# Minibinder variants against a Clostridium 2'-5' RNA ligase family protein

The target is a 2'-5' RNA ligase family protein from Clostridium.

Target sequence: MLYYLVALFDKVSYAIIKPLQESISNEYKLYENLPMLHITLAVIEDPDMDKLNEVVKNTLKSYKKFEVHLNGLIKFGEPYRSVNLKVDEESGVIKKLSRELYENLSKEGFKLTSNPDTWQLHVSLANPYFAQRVWGEDEFESAYTKLQDYNFDRELLIDEIQFWRPINDESKMVVFSYPLH

Starting binder sequence: MTPKEKFRALFEALSAEYLAKLKAIEEAGGEDEEDLIEELQEWYAEEFHKQGKQFLEDDPEAKDADFLFL

Structure prediction before any mutation:
């Protein structure tokens, strides 16, 4: 069973991104229930929950709310069509946090499917996961082109880390929550 | 068939199976509908991960970012 460590935006920052997600979903009829916008930091297979919670709490002790720079787009076209906001990994602390989570969890024997040396940090705006239909290549390329013309470039605030089940239900997906001060 | 073509075919089949099962659960409208949808979503995540991992092993140009975007 896969579980996800994610970074979440404060309410003001979330409201800046959400219209982009809504616009794509409405135009292409992708989602009945919009997935929660997030940045995936780590993907863990079959974790010991109590041990994971301890490692994550200890890693996060030195972190406060932090800014993340979203600048431009990334598309992942073949074979999985997704349109994403690109996270600037050279600024702020988010890449450092991703590496520390990976190192600390790996040291404790957790099975991680995301390697920070190859994982590109992003905010998914649209993809087939949790969608009510599989969108076509022409739809995907059209959505990407429209967003590219938008030239998204924002500093946004991360105020919480969460550990999720891989389900699209905000009331049941959260296993652990780590609000940042 | 290339690794990319194989993974696309497997992903499309997996997505079709997921959507068919989701529709059947919703049409049944039972008291356990929500729990069944969650189990289906967890199954879908697991199957997608298995197929993506196999593709990463099969294609020397493939990267984690190509598949693992939850």
């Amino acid at each position: 069973m896969l579980y996800y460590l994610v970074a979440l935006f404060d309410k003001v920052s979330y409201a800046i991104i959400k219209p982009l997600q809504e616009s794509i979903s409405n135009e292409y009829k992708l989602y009945e229930n919009l997935p929660m916008l997030h940045i995936t930091l780590a993907v863990i297979e079959d974790p010991d929950m109590d041990k994971l919670n301890e490692v994550v709490k200890n890693t996060l002790k030195s972190y406060k709310k932090f800014e993340v720079h979203l600048n431009g787009l990334i598309k992942f076209g073949e074979p999985y069509r997704s349109v994403n906001l690109k996270v600037d990994e050279e600024s702020g602390v988010i890449k450092k946090l991703s590496r520390e989570l990976y190192e600390n969890l790996s040291k404790e024997g957790f099975k991680l499917t995301s390697n920070p040396d190859t994982w590109q940090l992003h905010v998914s705006l649209a993809n087939p996961y949790f969608a009510q239909r599989v969108w076509g290549e022409d739809e995907f390329e059209s959505a990407y082109t429209k967003l590219q013309d938008y030239n998204f470039d924002r500093e946004l605030l991360i105020d919480e880390i969460q550990f999720w089940r891989p389900i699209n239900d905000e009331s049941k997906m959260v296993v652990f929550s780590y609000p940042l001060h | 068939m290339t690794p990319k073509e194989k993974f696309r075919a497997l992903f499309e089949a997996l997505s079709a199976e997921y959507l068919a099962k989701l529709k059947a659960i919703e049409e049944a409208g039972g008291e356990d509908e929500e729990d069944l949808i969650e189990e289906l979503q967890e199954w879908y995540a697991e199957e997608f991960h298995k197929q993506g991992k196999q593709f990463l092993e099969d294609d020397p140009e493939a990267k984690d970012a190509d598949f693992l975007f939850l």

All structures here are computed, and every binding outcome is inferred from them rather than measured.

## The second helix and the C-terminal tail

The starting design serves as the first template, and the first mutation is Ala45 to Arg, in the binder's second helix. The alanine rests on target Pro166, and its backbone hydrogen-bonds to target Tyr129. Predicted affinity decreases sharply. The variant cannot be placed reliably on the target, so its contacts are unknown; a positive charge may suit this largely nonpolar spot poorly.

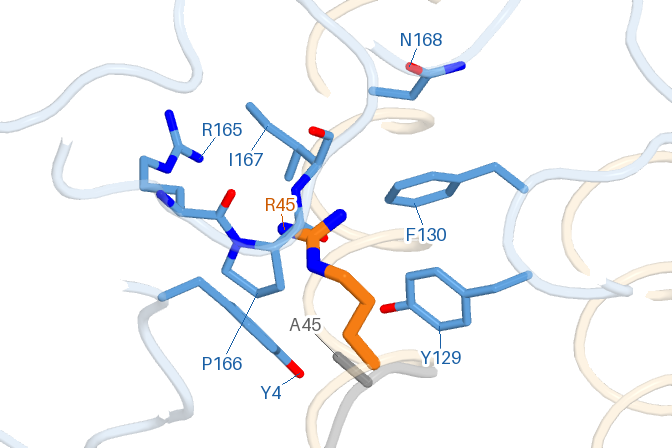
Ala45 to Arg, laid onto the template's pose near target Tyr129, Arg165 and Pro166, with the old side chain gray, the new one orange and target residues blue. Throughout, dashed lines are the polar contacts of just the one model drawn; a bond that most other predictions lack is treated as absent in the text.

One turn along, binder Phe48 lies against target Tyr80. Changing Phe48 to Val is predicted to be harmless, though no improvement. Valine touches target Tyr129 instead, perhaps trading one nonpolar contact for a comparable one. The template keeps Phe48.

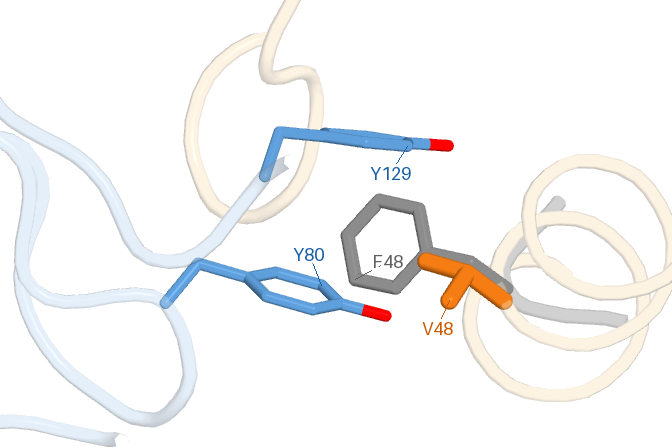
Phe48 to Val, with target Tyr80 and Tyr129.

In the binder's tail, Phe69 to Ile replaces another ring that leans on target Tyr80. Predicted affinity is essentially unchanged, and the mutation is not kept. Isoleucine retains that contact and adds target Asn127, suggesting that an aromatic ring is dispensable here.

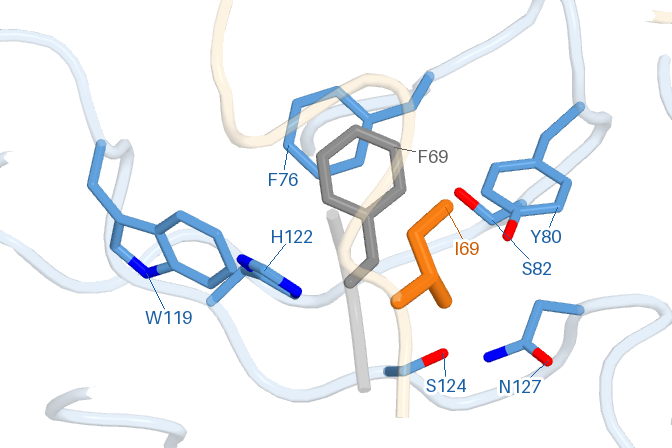
Phe69 to Ile, with target Tyr80, Trp119, His122 and Asn127.

Ala45 to Phe puts a large ring where the binder's alanine meets target Tyr129 and Pro166. The variant is expected to bind about as well as the template, which stays in place. The ring contacts target Leu2, Tyr129 and Pro166, while the backbone hydrogen bond disappears. Since bulk is tolerated, arginine's problem is more likely its charge.

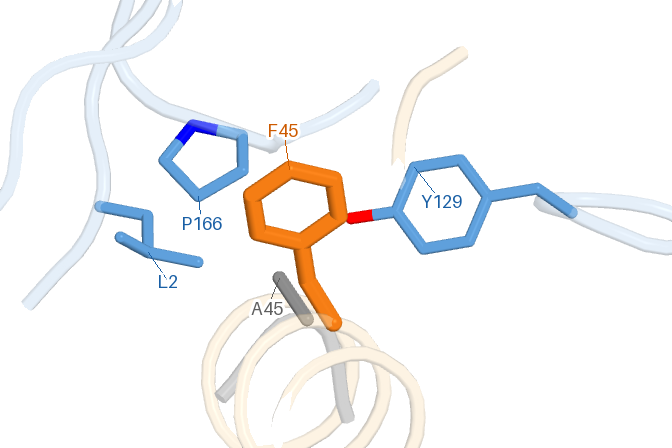
Ala45 to Phe, with target Leu2, Tyr129 and Pro166.

Phe69 to Ser swaps the tail's ring on target Tyr80 for a small hydroxyl side chain. This variant is expected to be a much stronger binder and becomes the template. Serine touches target Trp119 and hydrogen-bonds to target His122. Elsewhere, binder Lys53 gains a salt bridge to target Glu45, and binder Phe55 reaches target Pro79. Neither phenylalanine nor isoleucine can offer a side-chain hydrogen bond, which plausibly explains serine's advantage.

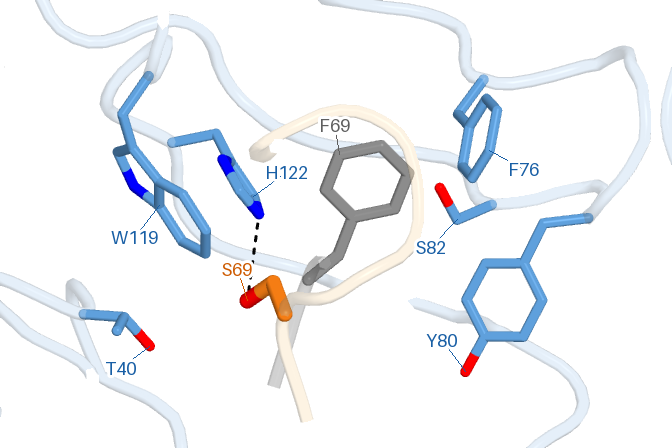
Phe69 to Ser, with target Thr40, Tyr80, Trp119 and His122.

## The target-facing sides of both helices

On the binder's first helix, Phe11 nestles among target Tyr80, Pro128 and Tyr129. Mutating Phe11 to Lys is predicted to destabilize the complex severely. Lysine only grazes target Val134, and binder Tyr44 and Ala45 lose their hydrogen bonds to target Tyr129. A flexible, charged chain is probably a poor substitute for a ring in this cluster of tyrosines and proline.

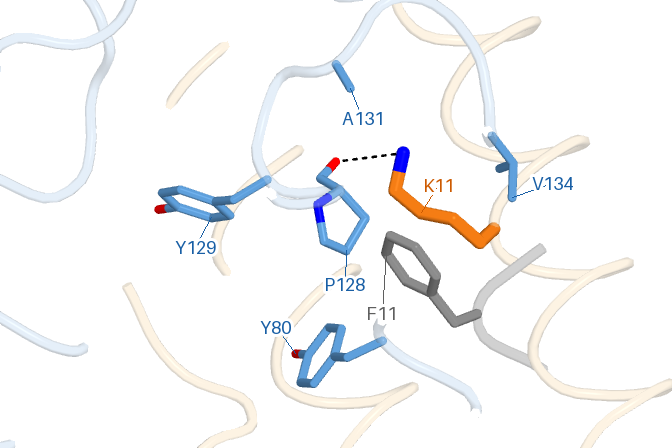
Phe11 to Lys, with target Tyr80, Pro128, Tyr129 and Val134.

Glu34 to Asn alters a second-helix residue that forms a salt bridge with target Lys172. The result is a large decrease in predicted affinity. Asparagine finds no lasting partner, and binder hydrogen bonds to target Tyr129 and Met1 vanish too. Its low helix propensity may matter, so the lost charge pair need not be the cause.

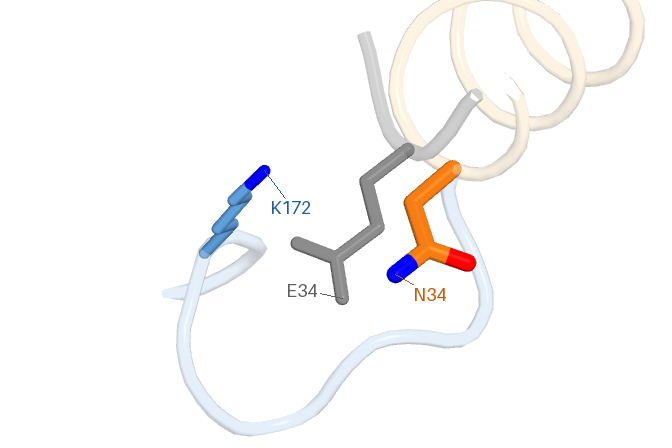
Glu34 to Asn, with target Lys172.

At the same position, Glu34 to His exchanges the partner of target Lys172 for an imidazole ring. This variant is also expected to be a far weaker binder. Histidine makes no stable contact, and binder Ala65 and Ser69 come away from target Trp119. The contacts do not make clear why the penalty is so large.

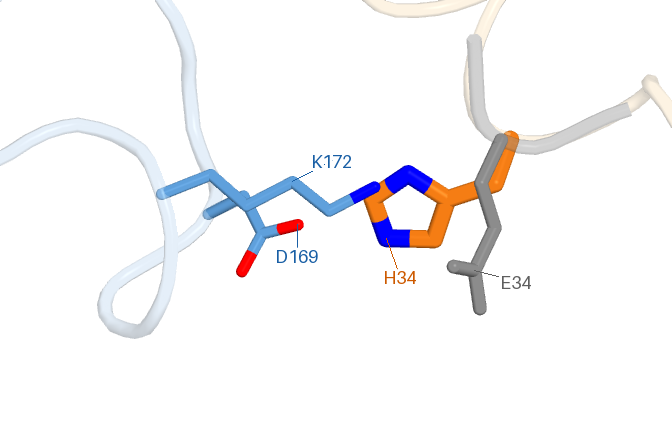
Glu34 to His, with target Asp169 and Lys172.

Binder Gln41 lies across target Phe130 and Ile167 and hydrogen-bonds to the backbone of target Asn168. Changing Gln41 to Tyr is predicted to be very harmful. Tyrosine touches all three residues but lacks that bond, and binder hydrogen bonds to target Tyr129 are also lost. The site appears to favor a well-placed amide over extra aromatic surface.

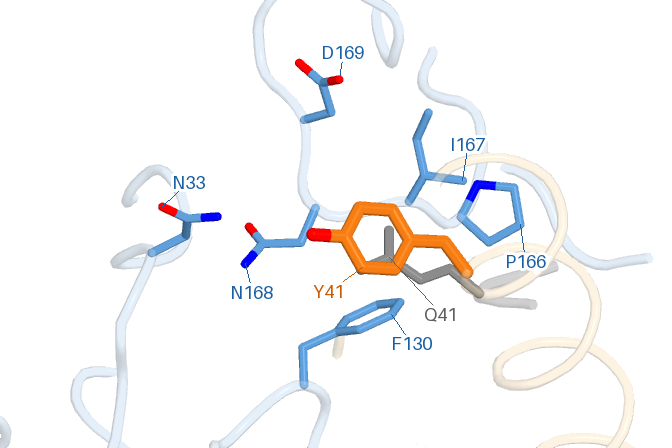
Gln41 to Tyr, with target Phe130, Ile167 and Asn168.

His49 to Ile places a purely nonpolar side chain where the binder touches target Leu2. Predicted affinity decreases steeply. Isoleucine still meets Leu2, and the backbone bond from binder Ala45 to target Tyr129 is lost. That bond also disappears without penalty in Ala45 to Phe, so the contacts explain little here.

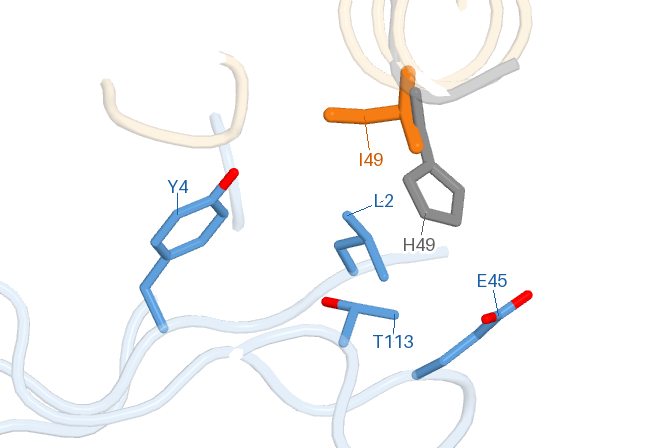
His49 to Ile, with target Leu2, Tyr4, Glu45 and Thr113.

On the first helix, Arg8 to Asn removes a positive side chain that sits against the similarly charged target Arg81. The mutation is predicted to destabilize the complex greatly. Asparagine contacts target Pro79 instead, and binder Tyr44 and Ala45 again lose their bonds to target Tyr129. Packing by the long arginine may outweigh any repulsion, and asparagine may also weaken the helix.

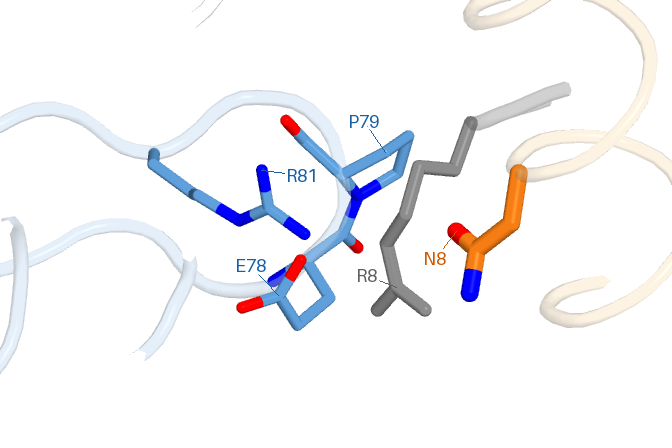
Arg8 to Asn, with target Glu78, Pro79 and Arg81.

The template still carries only Phe69 to Ser when Phe7 to His changes the binder ring resting on target Pro79. Predicted affinity increases, and His7 is carried forward. Histidine keeps the proline contact, while binder Glu42, Phe55 and Leu68 pick up target Ile167, Tyr80 and Val43, respectively. The smaller ring may let the binder settle better, although its own contact does not explain the gain.

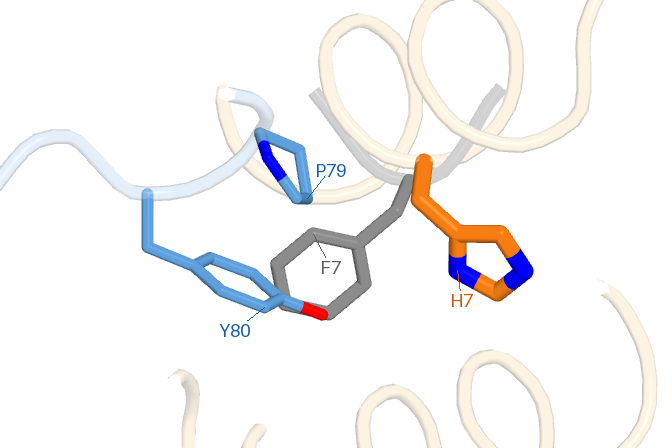
Phe7 to His, with target Pro79 and Tyr80.

On this new template, Glu34 to Ala trims the salt-bridge partner of target Lys172 to a methyl group. The change is predicted to be harmless but brings no gain, so Glu34 stays. Alanine only brushes Lys172, suggesting that the bridge is dispensable. Glutamate and alanine both favor helices more than asparagine or histidine, which could account for the pattern, though the templates differ.

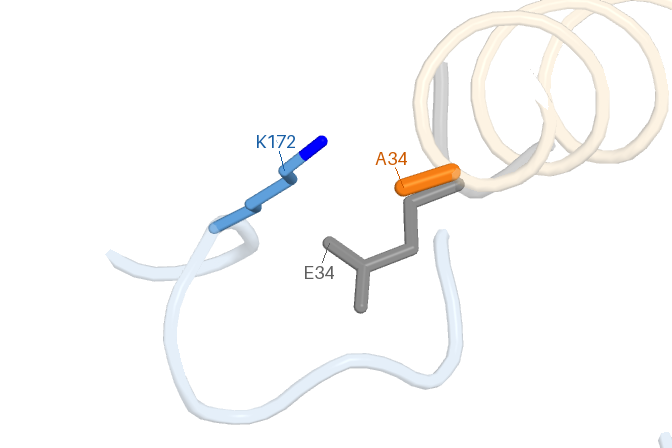
Glu34 to Ala, with target Lys172.

## Around target Phe76 and Tyr80

Late in the second helix, binder Phe55 covers target Pro79 and Tyr80. With Phe55 to Val, the design is expected to be a weaker binder. Valine scarcely reaches either residue, and binder Lys4 loses contact with target Glu78. The side chain is probably too short to span the gap to this target loop.

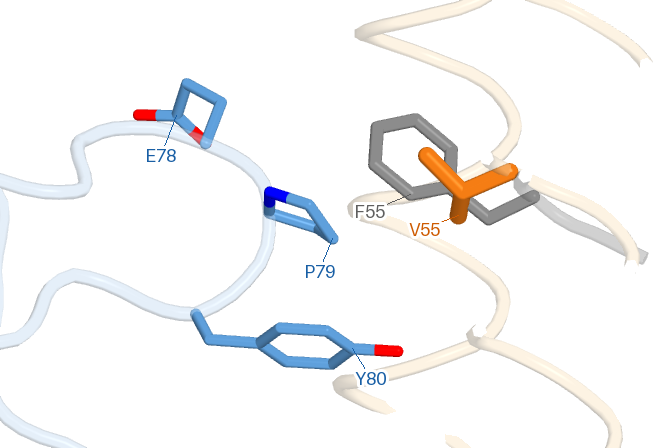
Phe55 to Val, with target Glu78, Pro79 and Tyr80.

In the tail, Asp66 to Ser removes a negative charge lying against target Phe76. This mutation is predicted to stabilize the complex and joins the template. Serine keeps Phe76, adds target Trp119 and hydrogen-bonds to the backbone of target Gln120. Binder Asp64 also bonds to Gln120, and binder His49 to target Thr113. A small, neutral hydroxyl likely suits these aromatic surroundings better than a carboxylate, which is costly to strip of water.

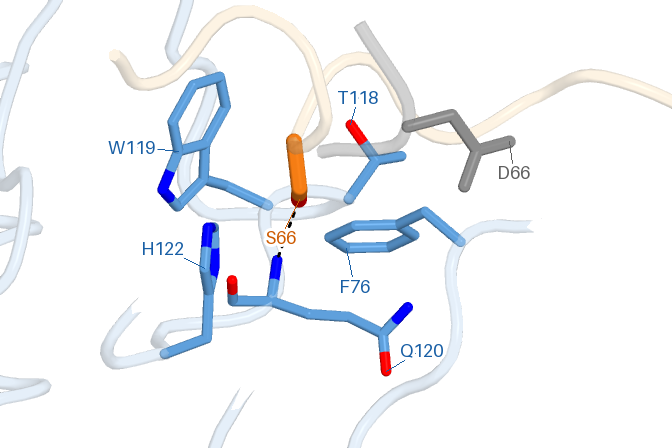
Asp66 to Ser, with the old binder laid onto the new pose beside target Phe76, Trp119 and Gln120.

Ser66 to Phe then puts a ring in place of the serine that contacts target Phe76, Trp119 and Gln120. Predicted affinity decreases markedly. Phenylalanine gives up all three partners for target Tyr80, and binder Ser69 no longer nestles against target Thr40. The ring cannot make serine's hydrogen bond and is probably too large for its niche.

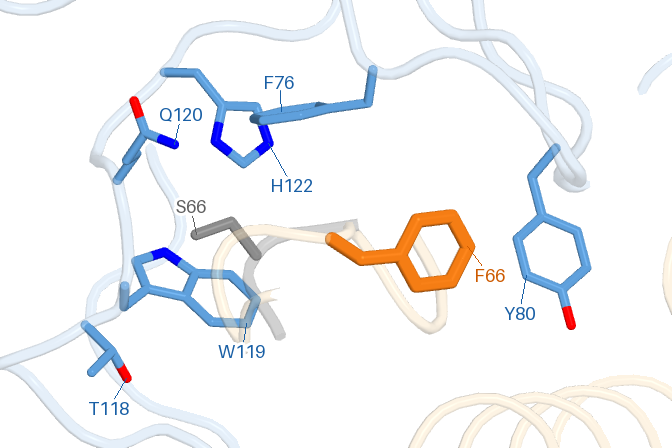
Ser66 to Phe, with target Phe76, Tyr80, Trp119 and Gln120.

Gly52 to Tyr adds a side chain where the second helix only skims target Tyr80. The mutation is predicted to be harmful. Tyrosine does engage target Phe76 and Tyr80, but binder Tyr44 loses its packing with target Tyr129, binder His49 its bond to target Thr113, and binder Lys53 its salt bridge to target Glu45. The added bulk may shift the helix away from these partners.

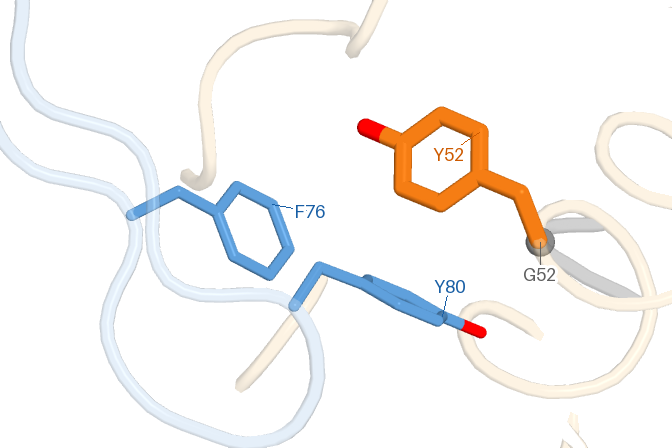
Gly52 to Tyr, with target Phe76 and Tyr80.

## The whole interface

The best design combines Phe7 to His, Asp66 to Ser and Phe69 to Ser. It is expected to be a much stronger binder than the start, and its interface is modelled with confidence.

Final binder sequence: MTPKEKHRALFEALSAEYLAKLKAIEEAGGEDEEDLIEELQEWYAEEFHKQGKQFLEDDPEAKDASFLSL

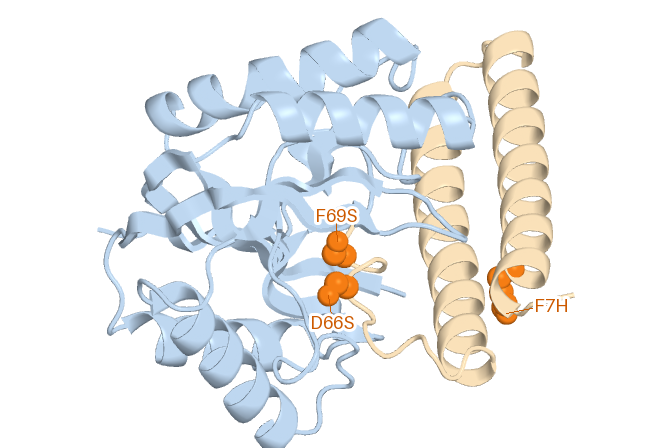
The final complex, with the target pale blue, the binder pale orange and the side chains that differ from the start as orange spheres.

In the binder's tail, the predictions favor small hydrogen-bonding side chains: Ser66 for the backbone of target Gln120 and Ser69 for target His122, both beside target Trp119. On the helices they favor rings against the target's prolines and tyrosines, with binder His7 on Pro79, Phe11 on Tyr80 and Pro128, and Phe55 on Pro79 and Tyr80. They also favor keeping binder Arg8 beside target Arg81, binder Gln41 bonded to target Asn168, and binder His49, which in the final model bonds to target Glu45 and Thr113.

Some binder positions are more forgiving: 48 accepts valine, 45 phenylalanine and 34 alanine. The predictions argue against positive charge at 11 or 45, asparagine or histidine at 34, a short side chain at 55, and large aromatic rings at 41, 52 or 66.